# Side-chain preferences of a minibinder against a DUF6883 protein

The target is a DUF6883 domain-containing protein from Gammaproteobacteria, possibly one domain of a longer chain. Its site combines a face of β-strands with neighbouring helices and loops, and is rich in lysine and arginine.

Target sequence: MVANAGKTAGKAESSIPDKLSGPTENWKKYTHAETVAQTSATGRLVNADKAVIDPSKITSYALNPEHPKGGDKARVFQSALGYNQSNAADLIAKVQAGAKTSPVKMGSSDKFGQRMTIDMTITGPNGKTAIVRTGWIYDVGSTTPRLTTIYVNK

The 87-residue binder meets this site mainly through helices 2 and 3.

Starting sequence: DKMREFGKRLLEVVKEFLNNFKSESEAMKSLKAAYEELKEMLASGKASDREIRRQGHEIMILMEMVAEDYPKEATEKYLERIKKVFQ

Predicted starting complex, target first:
Amino acid sequence: MVANAGKTAGKAESSIPDKLSGPTENWKKYTHAETVAQTSATGRLVNADKAVIDPSKITSYALNPEHPKGGDKARVFQSALGYNQSNAADLIAKVQAGAKTSPVKMGSSDKFGQRMTIDMTITGPNGKTAIVRTGWIYDVGSTTPRLTTIYVNK
Amino acid sequence: DKMREFGKRLLEVVKEFLNNFKSESEAMKSLKAAYEELKEMLASGKASDREIRRQGHEIMILMEMVAEDYPKEATEKYLERIKKVFQ
Repeated sequence: MVANAGKTAGKAESSIPDKLSGPTENWKKYTHAETVAQTSATGRLVNADKAVIDPSKITSYALNPEHPKGGDKARVFQSALGYNQSNAADLIAKVQAGAKTSPVKMGSSDKFGQRMTIDMTITGPNGKTAIVRTGWIYDVGSTTPRLTTIYVNK
Repeated sequence: DKMREFGKRLLEVVKEFLNNFKSESEAMKSLKAAYEELKEMLASGKASDREIRRQGHEIMILMEMVAEDYPKEATEKYLERIKKVFQ
């Protein structure tokens, strides 16, 4: 990998600085592709420790029984695991932890990024255990995965 | 604009899928909720290009999750049509 990978080191060959211009944009594309490849090869989410979970996707949607479109999801989180808005931080922490340890299923990719799914076994505050399915993306040019969706897989 | 057209094309495919596949699975409920959210985003006219794109990613992931519950032959044309929307 080669001659292009040498950009991270940038120095294997001759002295000419690599002006791949917009080096910020080319570097992002290269490191994005390398991150995707490593995740695919290992089956583990590279940079899971830096994964982005927008708290409002949890507090305002997934755990909000009054949400016009997501209320049923919230009721399932409550009944299956005992989660609600008051203990959302525990769910976020367990999803963050599960992202580091659970196998990744690679989904589709295109000009917008690489999509992935992670199923996590979570024991909730009510003592019950369920599989929580999470969807993730590496946006193009990013090496940090971002949560796109979450639900209890029943 | 291009992102609103992307959203409309995505809604068209997903609406047809939801009309042809009925299920009480949590994956399907999540897909329908995400579909309704995108529909509202486009109707409001206030969603940003970024918001529409991000909603599209959620829908694509959910379509793939739902498709796992069916034989490949039953769903593959919908997945291919959505991939074209993302091209």

All structures and binding effects here come from computer models, with nothing measured. Each variant carries two binder substitutions and is compared with the best design so far, initially the starting design.

## Helix 2, helix 3 and the C-terminus

Ser30 to Asp with Glu36 to Tyr ranks far lower. Originally, Ser30 grazes target Lys73 and Tyr151, and Glu36 rests against target Lys69. The variant cannot be placed reliably, so contacts do not explain the drop.

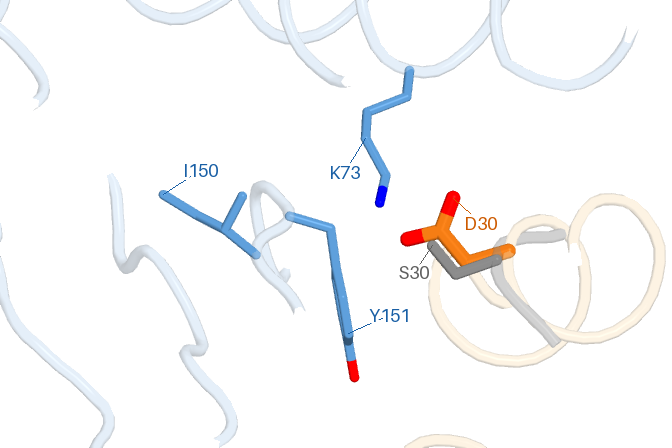
Binder Ser30 (gray) to Asp (orange), with target Lys73, Ile150 and Tyr151 (blue). Each close-up shows one of several predicted models, with close polar atoms joined by dashes; the text goes by what most predictions agree on, which may be fewer bonds.

With Glu58 to Asp and Gln87 to Asp, computed binding goes down sharply. Asp58 keeps the salt bridge to target Lys57 but loses its packing and hydrogen bond with target Thr149, probably because it is one carbon shorter. Binder residue 87 retains its backbone hydrogen bond to target Lys111.

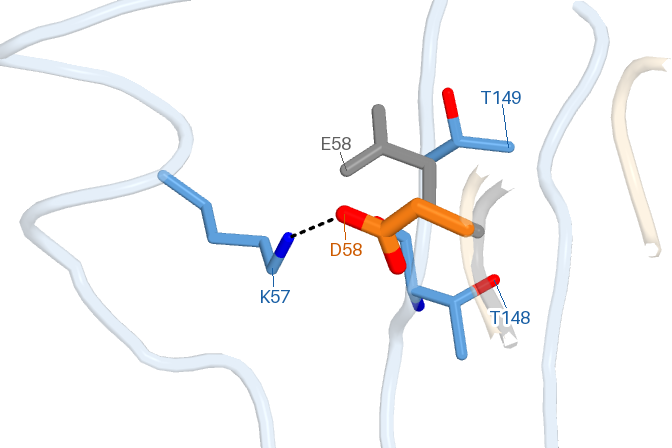
Glu58 to Asp, with target Lys57, Thr148 and Thr149.

Met65 to Gln with Phe86 to Gln ranks about the same and is not kept. Gln65 gives up target Thr149 but hydrogen-bonds to target Thr117 and Tyr151. Gln86 trades packing against target Phe112 and Arg115 for hydrogen bonds to Asp110 and, through backbone, Lys111. The polar gains may offset the lost packing.

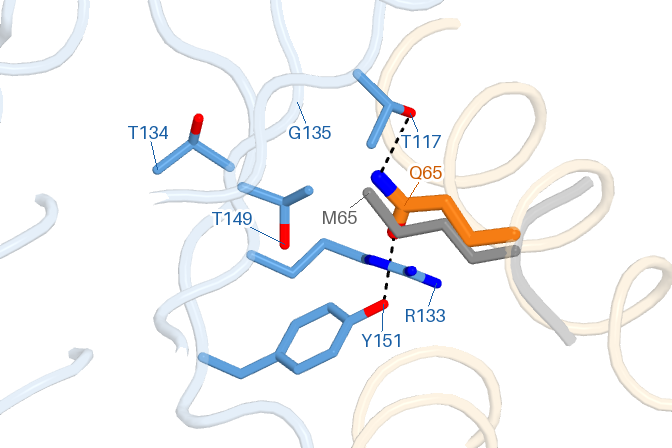
Met65 to Gln, with target Thr117, Arg133, Thr149 and Tyr151.

Ala33 to His with Phe86 to Leu underperforms in silico. His33 adds a hydrogen bond to the backbone of target Lys69, while the smaller Leu86 loses target Arg115. Gln86 also lacks that contact, so its loss alone is a poor explanation.

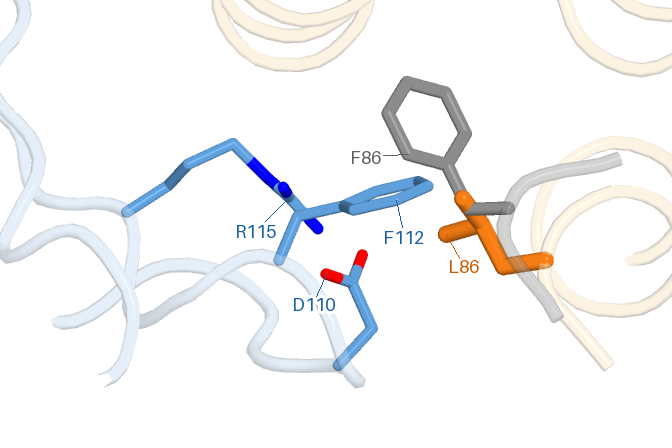
Phe86 to Leu, with target Asp110, Phe112 and Arg115.

The predicted effect of Glu40 to Trp with Arg53 to Phe is strongly negative. Phe53 lies against target Phe112 as the arginine does, but target Lys69 loses its salt bridges to binder positions 40 and 37. An aromatic ring seems a poor replacement for charge beside this lysine.

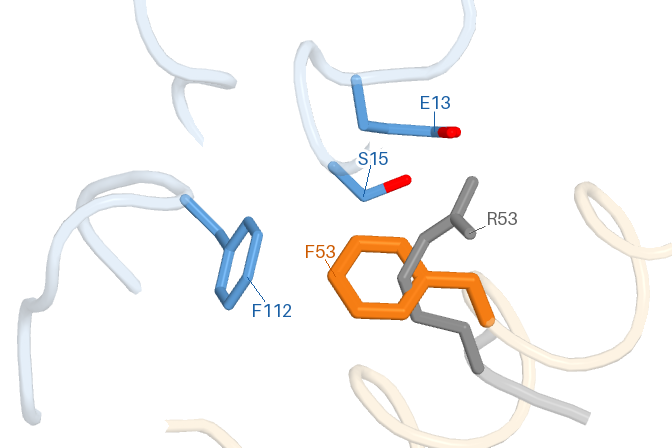
Arg53 to Phe, with target Glu13, Ser15 and Phe112.

Ala33 to Trp with Glu64 to Thr is predicted to bind far worse, and yields no dependable complex. Tryptophan may crowd target Lys69, where alanine fits, and threonine may be too short for glutamate's hydrogen bonds to target Ser108.

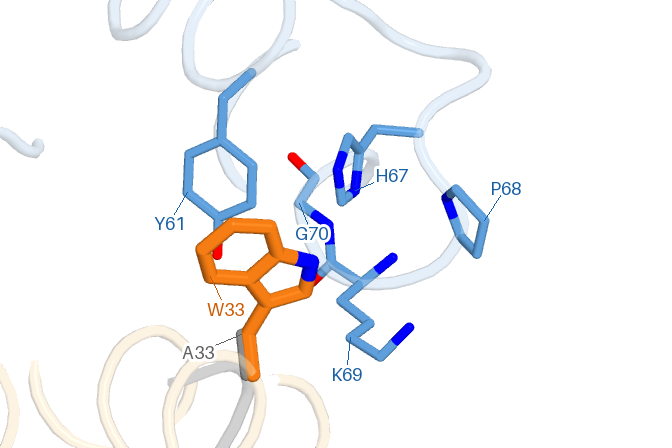
Ala33 to Trp, overlaid on the earlier pose, with target Tyr61, His67 and Lys69.

Glu37 to Asp with Glu40 to Asn ranks lower. Both glutamates pair with target Lys69, and neither replacement keeps its salt bridge. A new hydrogen bond from Asp37 to target Tyr61 apparently does not compensate.

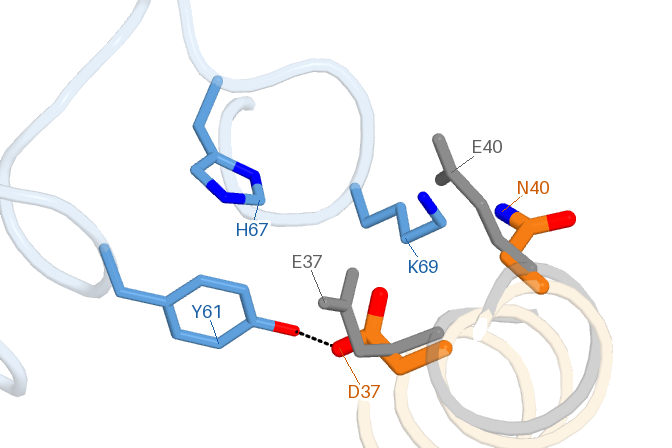
Glu37 to Asp and Glu40 to Asn, with target Tyr61, His67 and Lys69.

## The strand face and its rim

Computed binding goes down with Arg54 to Gln and Glu64 to Asp. Gln54 removes a positive charge beside target Arg146, which should be favorable, but the shorter Asp64 loses the hydrogen bonds to target Ser108. That loss is the likelier cause.

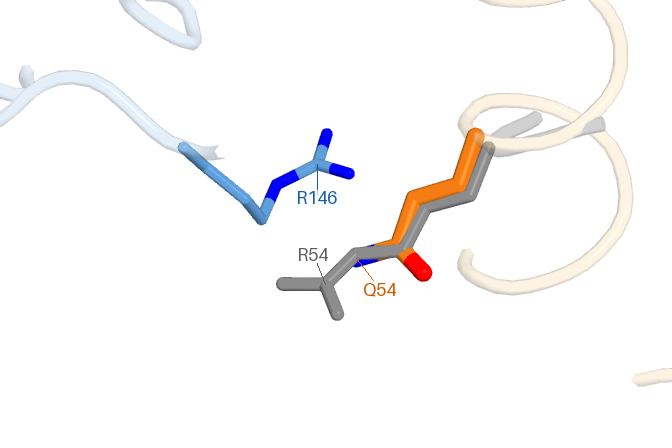
Arg54 to Gln, with target Arg146.

Ala27 to Phe with Ile61 to Met underperforms heavily in silico. Ala27 sits against target Tyr151, and Ile61 against target Arg115, Gly135 and Thr148. Bulkier or longer side chains may not fit there, though the variant's placement is too uncertain to tell.

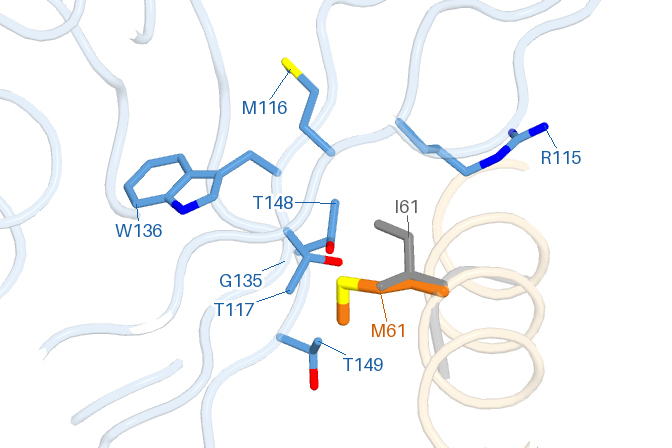
Ile61 to Met, overlaid on the earlier pose, with target Arg115, Gly135 and Thr148.

Glu26 to Gln with Arg54 to Tyr outperforms the starting design in silico and becomes the best design so far. Gln26 stays against target Val76 and Tyr151, adding a hydrogen bond to target Asp72 plus packing and a backbone hydrogen bond with Lys154. Binder Lys29 also gains a salt bridge to target Asp72, and Tyr54 lies against target Arg146. Both substitutions plausibly relieve like-charge repulsion, but their shares cannot be separated here.

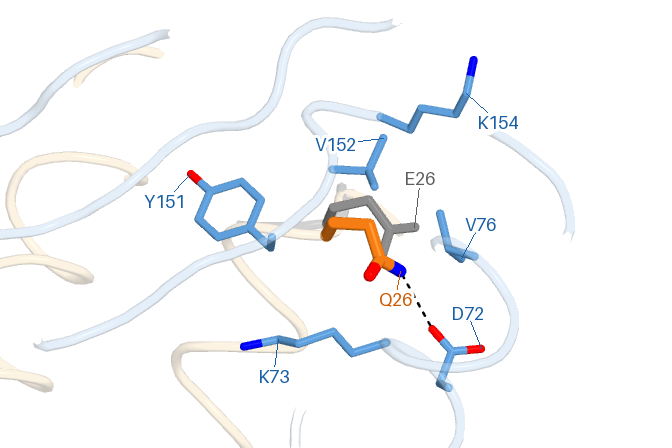
Glu26 to Gln, with target Asp72, Val76, Tyr151 and Lys154.

Phe6 to Met with Met65 to Lys ranks far lower and has no trustworthy binding orientation. Phe6 only brushes target Phe112, whereas Met65 nestles among target Thr117, Arg133, Thr149 and Tyr151. A lysine there would probably be repelled by the arginine.

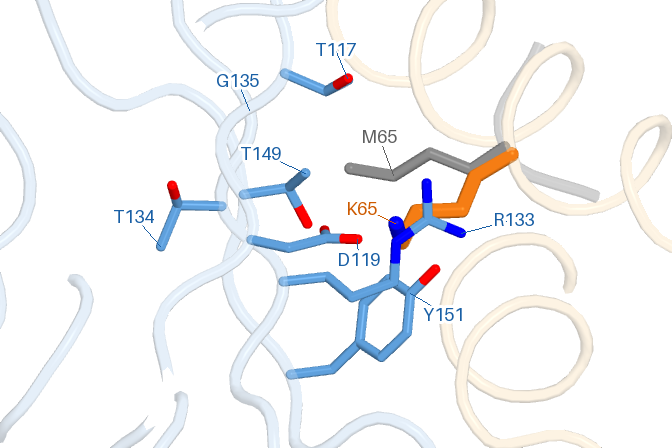
Met65 to Lys, overlaid on the earlier pose, with target Thr117, Arg133 and Tyr151.

For Glu58 to Asp with Leu62 to Met, the predicted effect is strongly negative. Asp58 again loses target Thr149, and Met62 loses leucine's contact with target Tyr151. A repeated large drop with Asp58 suggests that glutamate's reach matters.

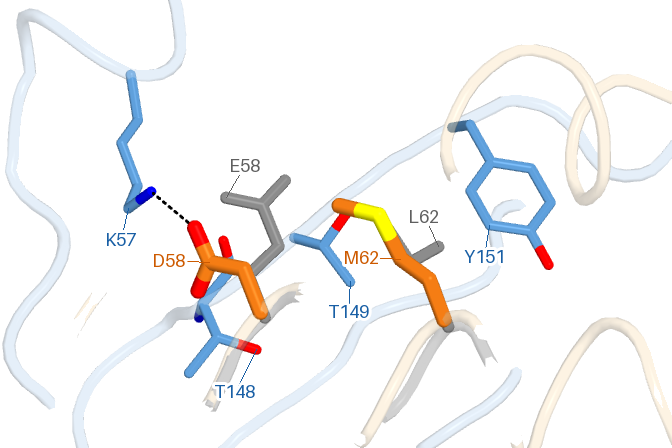
Glu58 to Asp and Leu62 to Met, with target Lys57, Thr149 and Tyr151.

Tyr54 to Glu with Glu58 to Asn is predicted to bind worse. Glu54 gains a salt bridge to target Arg146, but Asn58 loses the one to target Lys57 and scarcely reaches Thr148 or Thr149. The losses appear to outweigh the new pairing.

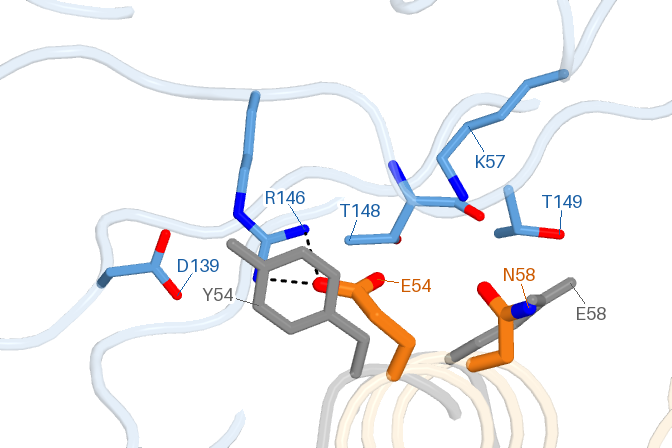
Tyr54 to Glu and Glu58 to Asn, with target Lys57, Arg146 and Thr149.

With Glu36 to Asp and His57 to Asn, computed binding goes up, and both are carried forward. Asp36 still touches target Lys69. Asn57 keeps the hydrogen bond to target Arg115 and the contact with Ile137 but leaves Phe112, which binder Met3 and Phe6 now meet. Binder Ser30 gains a hydrogen bond to target Lys73, while binder Glu58 loses its own to target Thr149. The smaller side chains may let the helices settle differently.

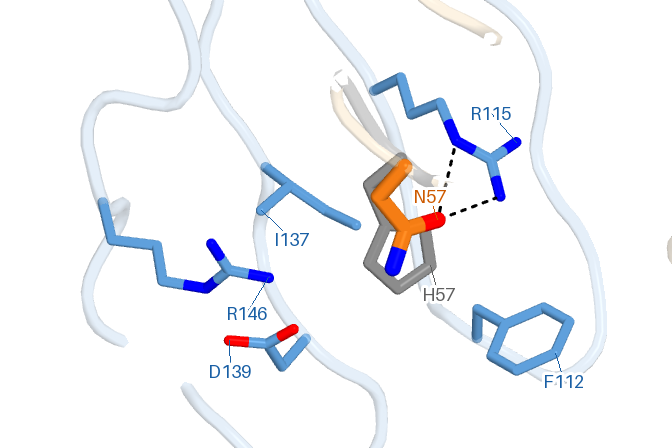
His57 to Asn, with target Phe112, Arg115 and Ile137.

Ile61 to Ser with Phe86 to Ala leaves computed binding essentially unchanged and is not adopted. Ser61 replaces isoleucine's packing with a hydrogen bond to target Thr148. Ala86 loses target Arg115 but gains a backbone hydrogen bond with target Lys111, so polar contacts may again compensate.

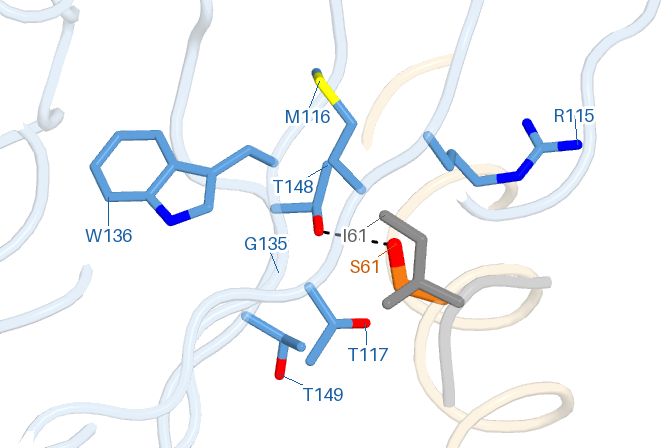
Ile61 to Ser, with target Arg115, Gly135 and Thr148.

## Charged residues around the site

Glu58 to Arg with Glu68 to Asp ranks far lower, with no reliable model of the complex. Arginine puts a positive charge where Glu58 pairs with target Lys57. Aspartate may also fall short of target Lys105 and Arg133, the salt-bridge partners of Glu68.

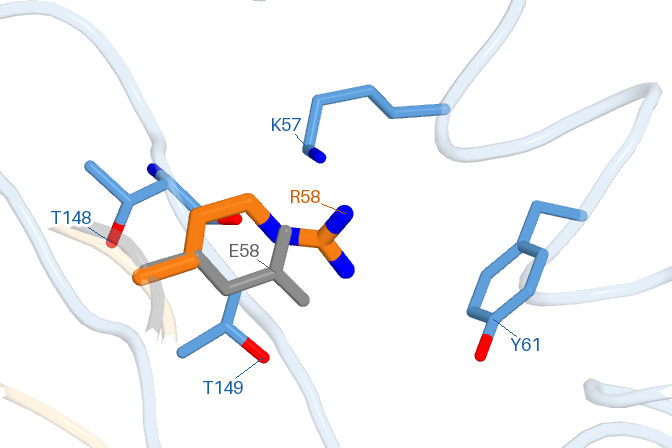
Glu58 to Arg, overlaid on the earlier pose, with target Lys57, Tyr61 and Thr149.

The predicted effect of Gln26 to Glu with Glu40 to Asp is roughly neutral, and neither is kept. Asp40 preserves the salt bridge to target Lys69, while target Asp72 loses its links to binder positions 26 and 29. This tolerance hints that Tyr54 contributes more than Gln26 to their earlier joint gain.

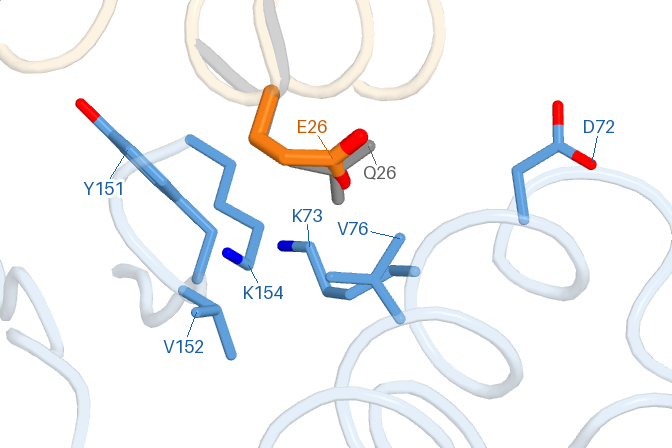
Gln26 to Glu, with target Asp72, Val76, Tyr151 and Lys154.

## The whole interface

The best design overall combines Glu26 to Gln, Glu36 to Asp, Arg54 to Tyr and His57 to Asn. It ranks far higher than the start, and its interface is modelled with confidence.

Final sequence: DKMREFGKRLLEVVKEFLNNFKSESQAMKSLKAAYDELKEMLASGKASDREIRYQGNEIMILMEMVAEDYPKEATEKYLERIKKVFQ

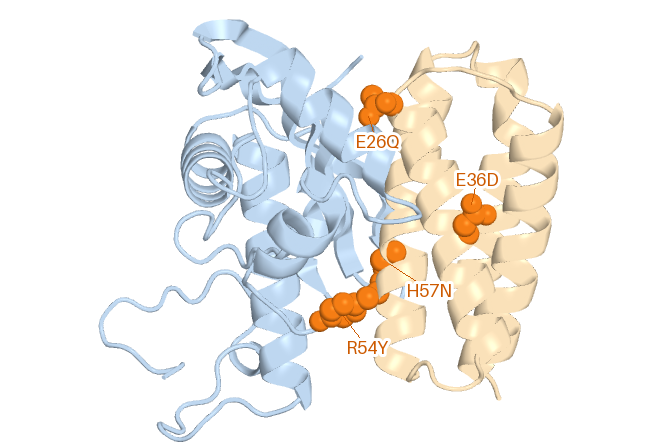
The final complex, with the target pale blue, the binder pale orange and the substituted side chains as orange spheres.

Because substitutions come in pairs, preferences at single positions remain inferences. The predictions favor a binder whose helix 3 carries the interface, with long acidic side chains at 58, 64 and 68 reaching target Lys57, Ser108 and the Lys105–Arg133 pair, respectively. Binder Ile61, Leu62 and Met65 cover the strands, although neutral hydrogen-bonding residues appear acceptable at 61 and 65, as at 86 on helix 4. An uncharged tyrosine at binder position 54 suits target Arg146, and a compact asparagine at 57 suits target Arg115.

On helix 2, the predictions favor acids at 37 and 40 that can pair with target Lys69, and small residues at 27, 30 and 33. They disfavor added bulk along that helix, shortened glutamates on helix 3, and positive charge at binder positions 54, 58 or 65, which face an already basic surface.